Biochemist: The target is a bacterial secretion system C-terminal sorting domain-containing protein, or possibly one domain of it, and the binder is a nanobody.

Target: MITPNEFAISQNYPNPFNPTTVISFSLPVAGLVNLEVFNINGRNVGSAQDRPLRDGWMEAGQHNITFDGSDLPSGIYFARMTAEDYTQTQKLVLLK

Starting nanobody: EVQLVESGGGLVQAGGSLRLSCVASGIITDDTVMAWYRQPPGNERDWVATIYQEDTYYADSVKGRFTVSRDNAKNTLYLQMNSLEPEDTATYYCWDLNRDIWGQGTLVTVSS

This is the structural model for those sequences.
């Protein structure tokens, strides 16, 4: 197993997606991770309103989290990953 | 710790224009999602515009009148507001989605 040597978030796949996609990211060290999805209005749209897709301790390595847009309208969404000092955002395109 | 400071608000007559600035104390890049919100007196904060990379998005109420832009070299987000109407009266806030931080706001008053 190869441990990543840097924090990174990859382009989600599939993208555009309908209705599910996988958000992939890497952690070089274990730590607290926050992953949230927002619409263009800046509102959280995770599996429960106001809830992050992932919030908690994660081990070093490669991670995959499924995002389900079944209850969302087609449009542009932003996935924000925060870990340590790293923060990065990916654009998600939902086409139903 | 990054802070956002808005400026450029003021009193303007209907039909007029203003340009708001939001200066970040830290580095912003094309990967930073930034937005403008406004809070009319006695009301909730409403979304106005968002910028990510070269893409811009606008609330229907401001489309064609407002333009969001940014200058990453100056760590500054702009909102050009044209054809202002009294309903645009609000405190305008800058938001950095990546850092989840807000500015203090700048008041825009549009008189008839």
């Amino acid at each position: 197993m190869i441990t990543p040597n840097e924090f990174a978030i990859s382009q989600n796949y599939p993208n555009p997606f309908n209705p599910t996609t996988v958000i992939s990211f890497s952690l070089p060290v274990a730590g607290l991770v926050n992953l949230e999805v927002f619409n263009i209005n800046g509102r959280n749209v995770g599996s429960a309103q106001d809830r992050p897709l992932r919030d908690g301790w994660m081990e070093a390595g490669q991670h995959n989290i499924t995002f389900d847009g079944s209850d969302l309208p087609s449009g542009i969404y932003f996935a924000r990953m925060t870990a340590e000092d790293y923060t990065q955002t990916q654009k998600l395109v939902l086409l139903k | 710790e990054v802070q956002l400071v808005e400026s450029g608000g003021g009193l303007v007559q209907a039909g007029g224009s203003l340009r708001l600035s939001c200066v970040a104390s830290g580095i912003i890049t094309d990967d930073t999602v930034m937005a403008w919100y406004r809070q009319p007196p006695g009301n909730e904060r409403d979304w106005v515009a968002t910028i990510y990379q070269e893409d811009t998005y606008y609330a229907d109420s401001v489309k064609g009148r407002f333009t969001v832009s940014r200058d990453n070299a100056k760590n500054t987000l702009y909102l050009q507001m044209n054809s202002l109407e009294p309903e645009d009266t609000a405190t305008y806030y800058c938001w950095d989605l990546n850092r989840d931080i807000w500015g203090q706001g700048t008041l825009v008053t549009v008189s008839s």

How does it sit?

Structural biologist: Every structure and outcome here is computed, not measured. Numbering runs sequentially along each chain, without an antibody scheme. The nanobody's CDRs cover target strands carrying Phe38, Phe78, Thr89 and Lys91, while its framework residues Tyr37 and Trp47 meet the target loop at Ile40 and Asn41. This design is our first parent, the best so far, to which edits are made.

Biochemist: In CDR2, nanobody Tyr52 packs against target Phe78 and Lys91, and Asp55 forms a salt bridge with that lysine. What does Tyr52Leu+Asp55Ile do?

Structural biologist: The predicted effect is strongly negative, with no reliable pose. Losing both the ring and the charge plausibly leaves this patch poorly anchored.

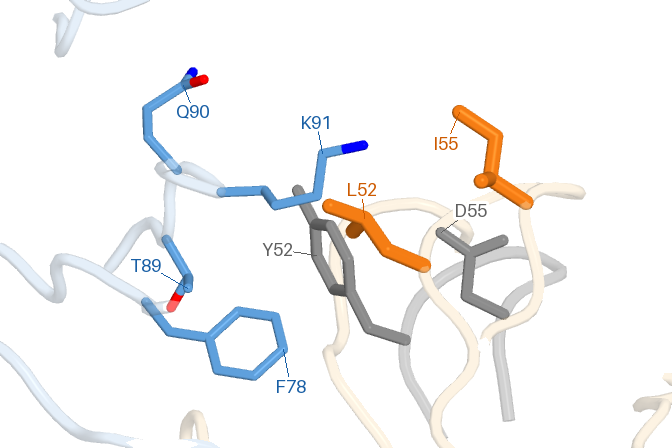
Tyr52Leu+Asp55Ile beside target Phe78 and Lys91, with old side chains gray, new ones orange and target residues blue. Only one of the repeated predictions is pictured each time, with dashes for its possible hydrogen bonds; only those that persist from model to model count as bonds in the text.

Biochemist: And Tyr52Gln+Tyr57His? Nanobody Tyr57, also in CDR2, rests on target Ile40 and Ile76.

Structural biologist: It underperforms badly in silico and has no dependable placement. Smaller, more polar side chains probably suit this hydrophobic surface poorly.

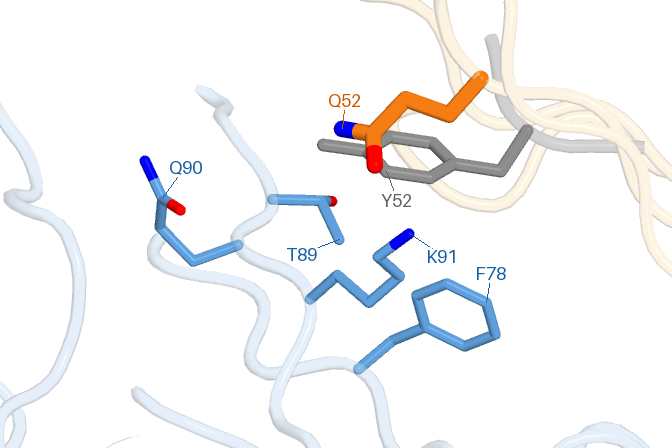
Tyr52Gln near target Phe78 and Lys91.

Biochemist: What about Val33Pro+Tyr57Leu? Val33, in CDR1, touches target Phe78 and Thr89.

Structural biologist: The predicted effect is large and negative, and the pose is uncertain. Proline may distort the loop, or leucine may cover less than the ring did.

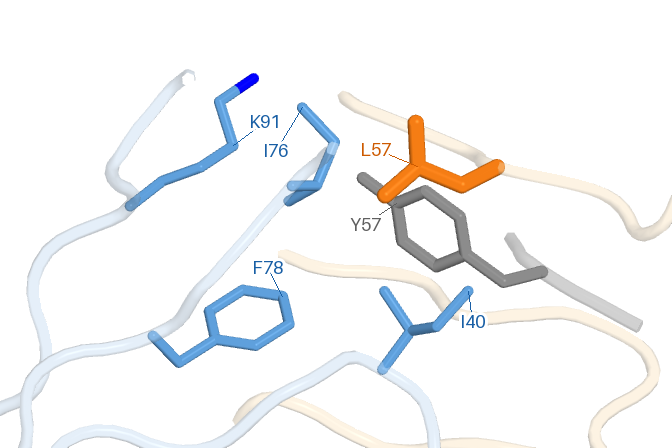
Tyr57Leu near target Ile40, Ile76 and Phe78.

Biochemist: Tyr52Leu+Asp55Glu changes the pair facing target Phe78 and Lys91 again. How does it fare?

Structural biologist: It underperforms in silico, without a trustworthy pose. The setback is smaller than with Ile55, so keeping a negative charge near the lysine seems to help.

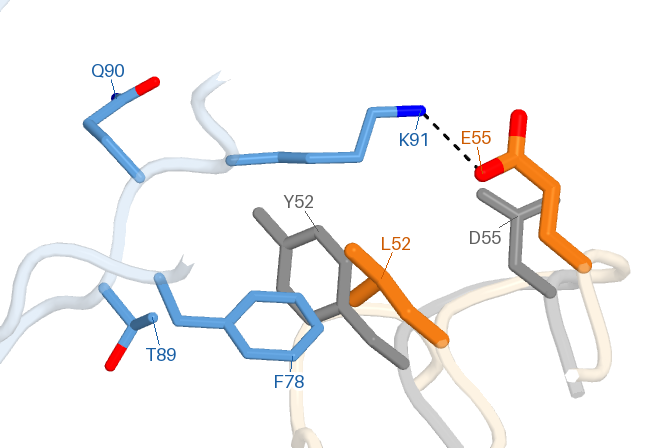
Tyr52Leu+Asp55Glu near target Phe78 and Lys91.

Biochemist: Next is Asp31Ser+Tyr52Phe. Asp31, in CDR1, packs against target Gln88 and hydrogen-bonds to it.

Structural biologist: This variant outperforms in silico and becomes the parent. Ser31 keeps the packing without the bond, Phe52 adds target Thr89 to Phe78 and Lys91, and nanobody Asn98 gains a hydrogen bond to target Thr87. The ring may settle better without its hydroxyl, though either edit could be responsible.

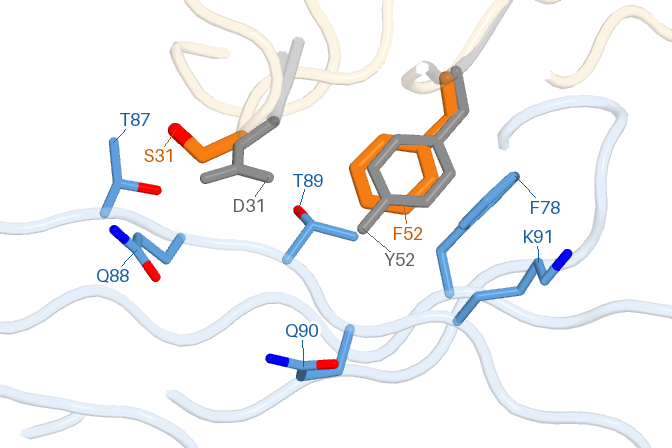
Asp31Ser+Tyr52Phe near target Phe78, Gln88, Thr89 and Lys91.

Biochemist: Asn98, in CDR3, now hydrogen-bonds to target Thr87 and Thr89. What happens with Val33Thr+Asn98Met?

Structural biologist: The predicted effect is sharply negative, and no convincing pose emerges. Methionine cannot reproduce the amide's bonds, and threonine would bring a hydroxyl toward target Phe78. Either could hurt.

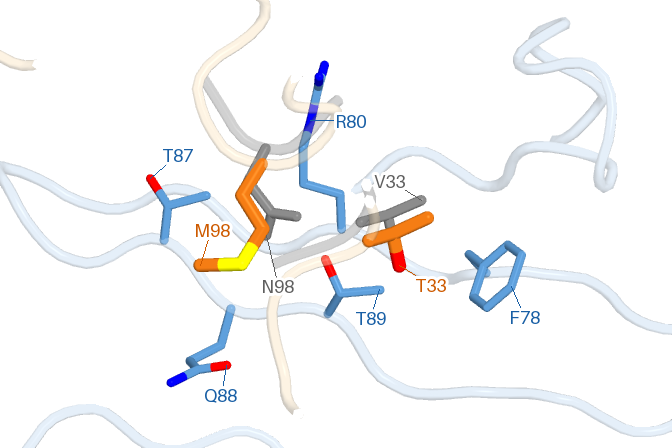
Val33Thr+Asn98Met near target Phe78, Thr87 and Thr89.

Biochemist: And Thr32Gln+Leu97Arg? Thr32 has no lasting target contact, while Leu97, in CDR3, packs against target Phe38 and Arg80 and bonds to the latter through its backbone.

Structural biologist: The predicted effect is neutral, so the parent stays. Gln32 makes no lasting contact either. Arg97 forms a salt bridge with target Glu36, packs against Phe38 and Gly42, and hydrogen-bonds to Asn44 and the Gly42 backbone. Repulsion from nearby target Arg80, or the loss of an Asn98 bond to target Thr87, may offset those gains.

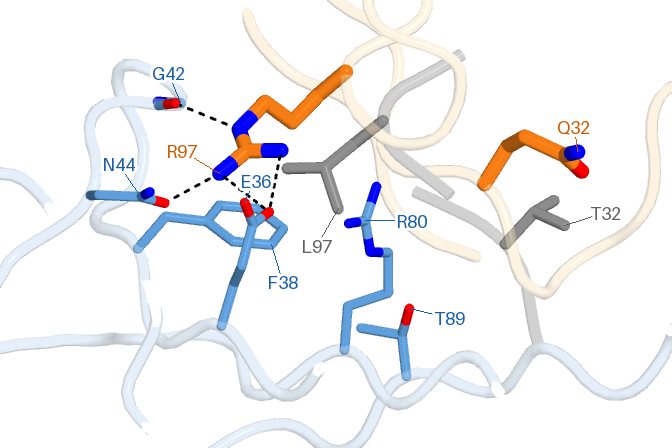
Thr32Gln+Leu97Arg near target Glu36, Phe38, Asn44 and Arg80.

Biochemist: What of Ser31Asp+Asn98Ala, at the residues meeting target Gln88 and the two threonines?

Structural biologist: It underperforms in silico. Asp31 still touches target Gln88 and adds a backbone bond to Thr89, but Ala98 has only a backbone bond to target Arg80. Losing the amide's threonine bonds is a likely cost.

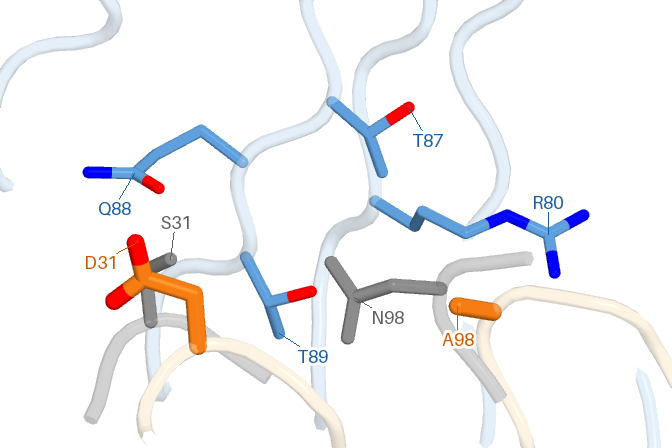
Ser31Asp+Asn98Ala near target Arg80, Thr87, Gln88 and Thr89.

Biochemist: Then Phe52Met+Asn98Asp, changing the ring on target Phe78 and that same amide?

Structural biologist: The predicted effect is negative. Met52 touches target Phe78 and Gln90 but leaves Thr89 and Lys91. Asp98 bonds to target Thr89 but only packs against Thr87, perhaps because its side chain can accept hydrogen bonds but not donate them.

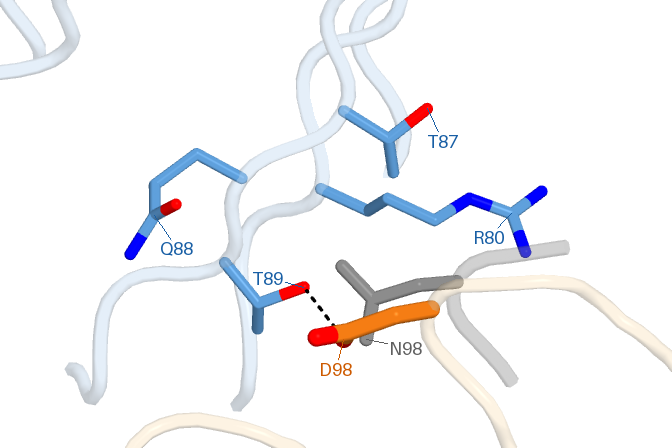
Asn98Asp near target Thr87 and Thr89.

Biochemist: How about Leu97Met+Asn98Asp, at the CDR3 contacts with target Phe38, Arg80 and the threonines?

Structural biologist: This pair underperforms in silico too. Met97 packs against target Phe38 and Gly42, while Asp98 meets Arg80 and Thr89 but leaves Thr87. Nanobody Ser31 also loses target Gln88, so a looser hold on that strand may be the cause.

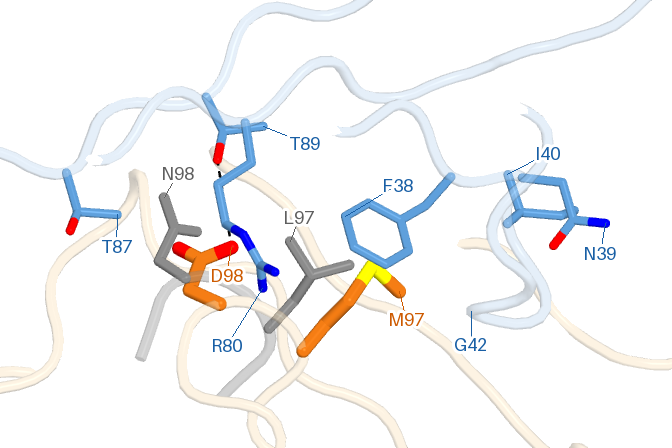
Leu97Met+Asn98Asp near target Phe38, Gly42, Arg80 and Thr89.

Biochemist: And Ser31Leu+Asp55Gly, at the partners of target Gln88 and Lys91?

Structural biologist: The predicted effect is heavily negative, with no credible pose. Glycine cannot form the salt bridge, and leucine may be too bulky for its polar surroundings.

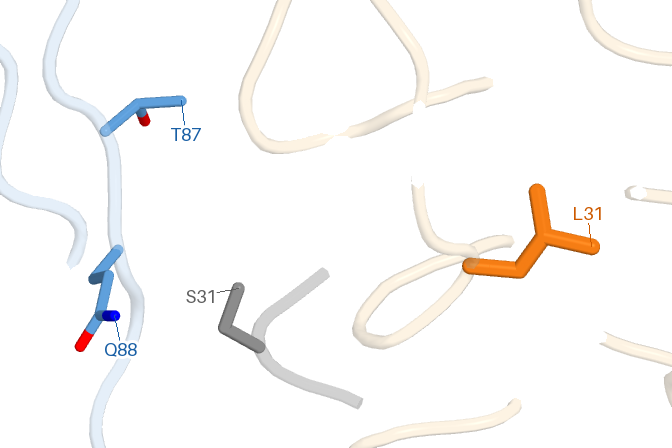
Ser31Leu near target Thr87 and Gln88, with the variant overlaid on the parent's pose.

Biochemist: Ser31Asp+Tyr57Phe alters the contacts with target Gln88, Ile40 and Ile76. What follows?

Structural biologist: The variant underperforms in silico. Phe57 keeps both isoleucines, but Asp31 only grazes target Gln88, and nanobody Asn98 loses a bond to target Thr87. The aspartate may be the cost, though the missing hydroxyl could also matter.

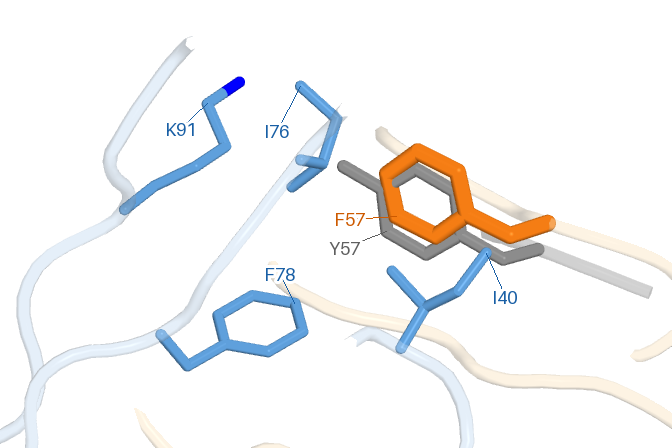
Tyr57Phe near target Ile40, Ile76 and Phe78.

Biochemist: What about Phe52Tyr+Asp55Val, where the parent meets target Phe78, Thr89 and Lys91?

Structural biologist: It underperforms severely in silico, and its placement is unresolved. The starting design accommodates Tyr52, so the missing charge at 55 is the stronger suspect.

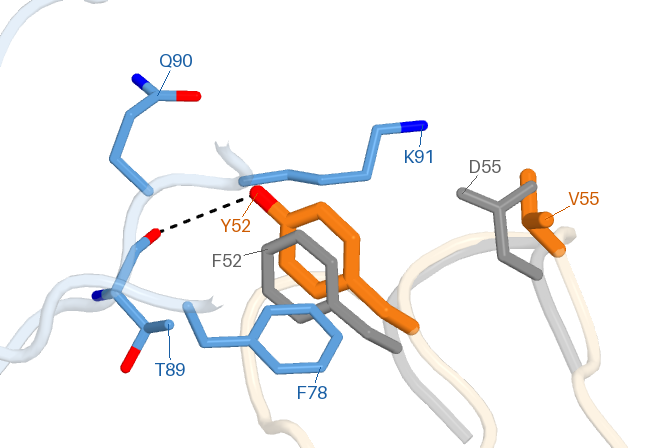
Phe52Tyr+Asp55Val near target Phe78, Thr89 and Lys91.

Biochemist: And Ser31Gly+Thr50Ile? Ser31 touches target Gln88, while Thr50, in CDR2, touches target Phe78 and hydrogen-bonds to the Ile40 backbone.

Structural biologist: The predicted effect is strongly negative, again with no reliable pose. Isoleucine adds bulk and lacks a hydroxyl for that bond, and glycine may loosen CDR1.

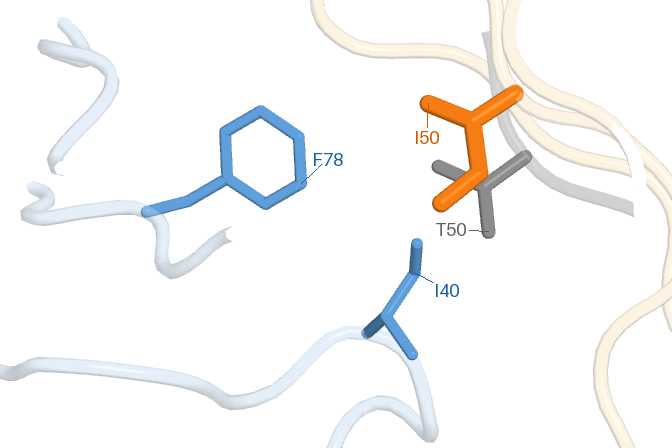
Thr50Ile near target Ile40 and Phe78.

Biochemist: What does Asp55Glu+Leu97Arg do to the bridge with target Lys91 and the packing on Phe38 and Arg80?

Structural biologist: It outperforms by a wide margin in silico and becomes the parent. Glu55 keeps the bridge and now packs against target Lys91, which nanobody Phe52 releases. Arg97 again engages target Glu36, Phe38, Gly42 and Asn44, still close to Arg80. Nanobody Val33 gains target Phe38, and Arg99 gains target Thr87. Glutamate's longer reach may let both salt bridges sit comfortably, but neither edit appears alone, so the credit stays with the pair.

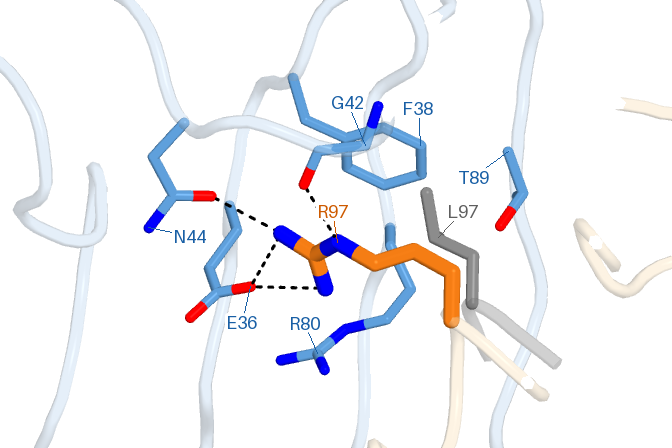
Leu97Arg near target Glu36, Phe38, Gly42, Asn44 and Arg80.

Biochemist: And Phe52Tyr+Asn98Asp? Phe52 now rests on target Phe78 and Thr89, and Asn98 engages target Arg80 and both threonines.

Structural biologist: The predicted effect is large and negative. Tyr52 keeps its packing and adds a bond to the target Thr89 backbone, but Asp98 retains only Arg80. Nanobody Ser31 loses target Gln88 and Thr89, and Tyr57 loses target Phe78. Much of the hold on the threonine-bearing strand is gone, which probably outweighs the new bond.

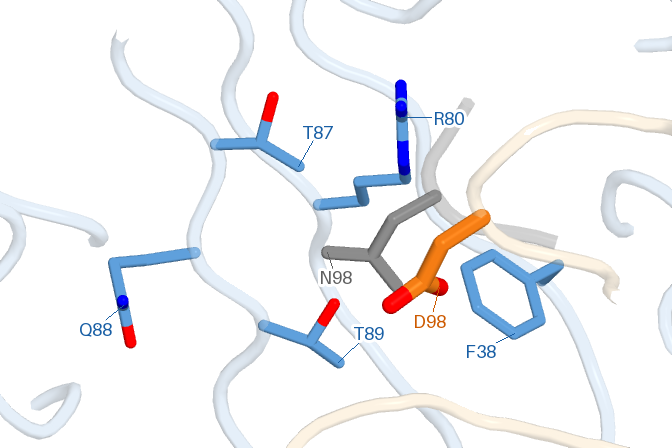
Asn98Asp near target Arg80, Thr87 and Thr89.

Biochemist: Which design is best overall?

Structural biologist: The one carrying Asp31Ser+Tyr52Phe+Asp55Glu+Leu97Arg. It greatly outperforms the start in silico, with moderate confidence in the predicted interface.

Final nanobody: EVQLVESGGGLVQAGGSLRLSCVASGIITDSTVMAWYRQPPGNERDWVATIFQEETYYADSVKGRFTVSRDNAKNTLYLQMNSLEPEDTATYYCWDRNRDIWGQGTLVTVSS

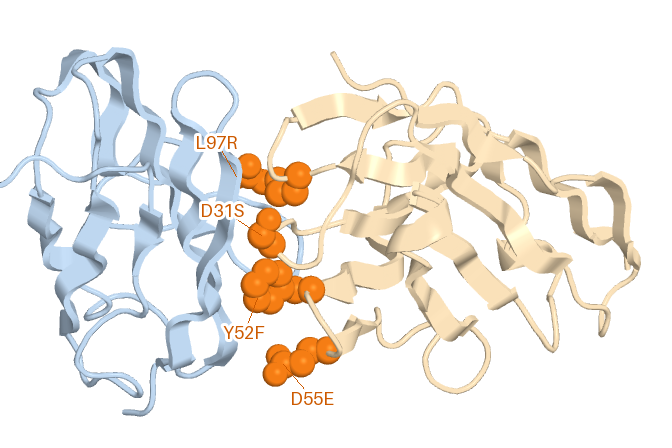
The final complex, with the target pale blue, the nanobody pale orange and side chains that differ from the start as orange spheres.

Biochemist: So what does this target want from a binder?

Structural biologist: The predictions favor a hydrophobic center, with nanobody Val33, Phe52 and Tyr57 covering target Phe78 and its neighbors. Around it they favor complementary charges, Glu55 for target Lys91 together with Arg97 for target Glu36. They also favor a small Ser31 beside target Gln88, the Thr50 hydroxyl at the target Ile40 backbone, and the Asn98 amide on target Thr87 and Thr89.

Since the edits come in pairs, individual preferences remain inferences. Still, the predictions argue against removing the rings at nanobody positions 52 and 57, neutralizing 55, or replacing Val33, Thr50 or Asn98, even when the substitute is as close in shape as aspartate is to asparagine.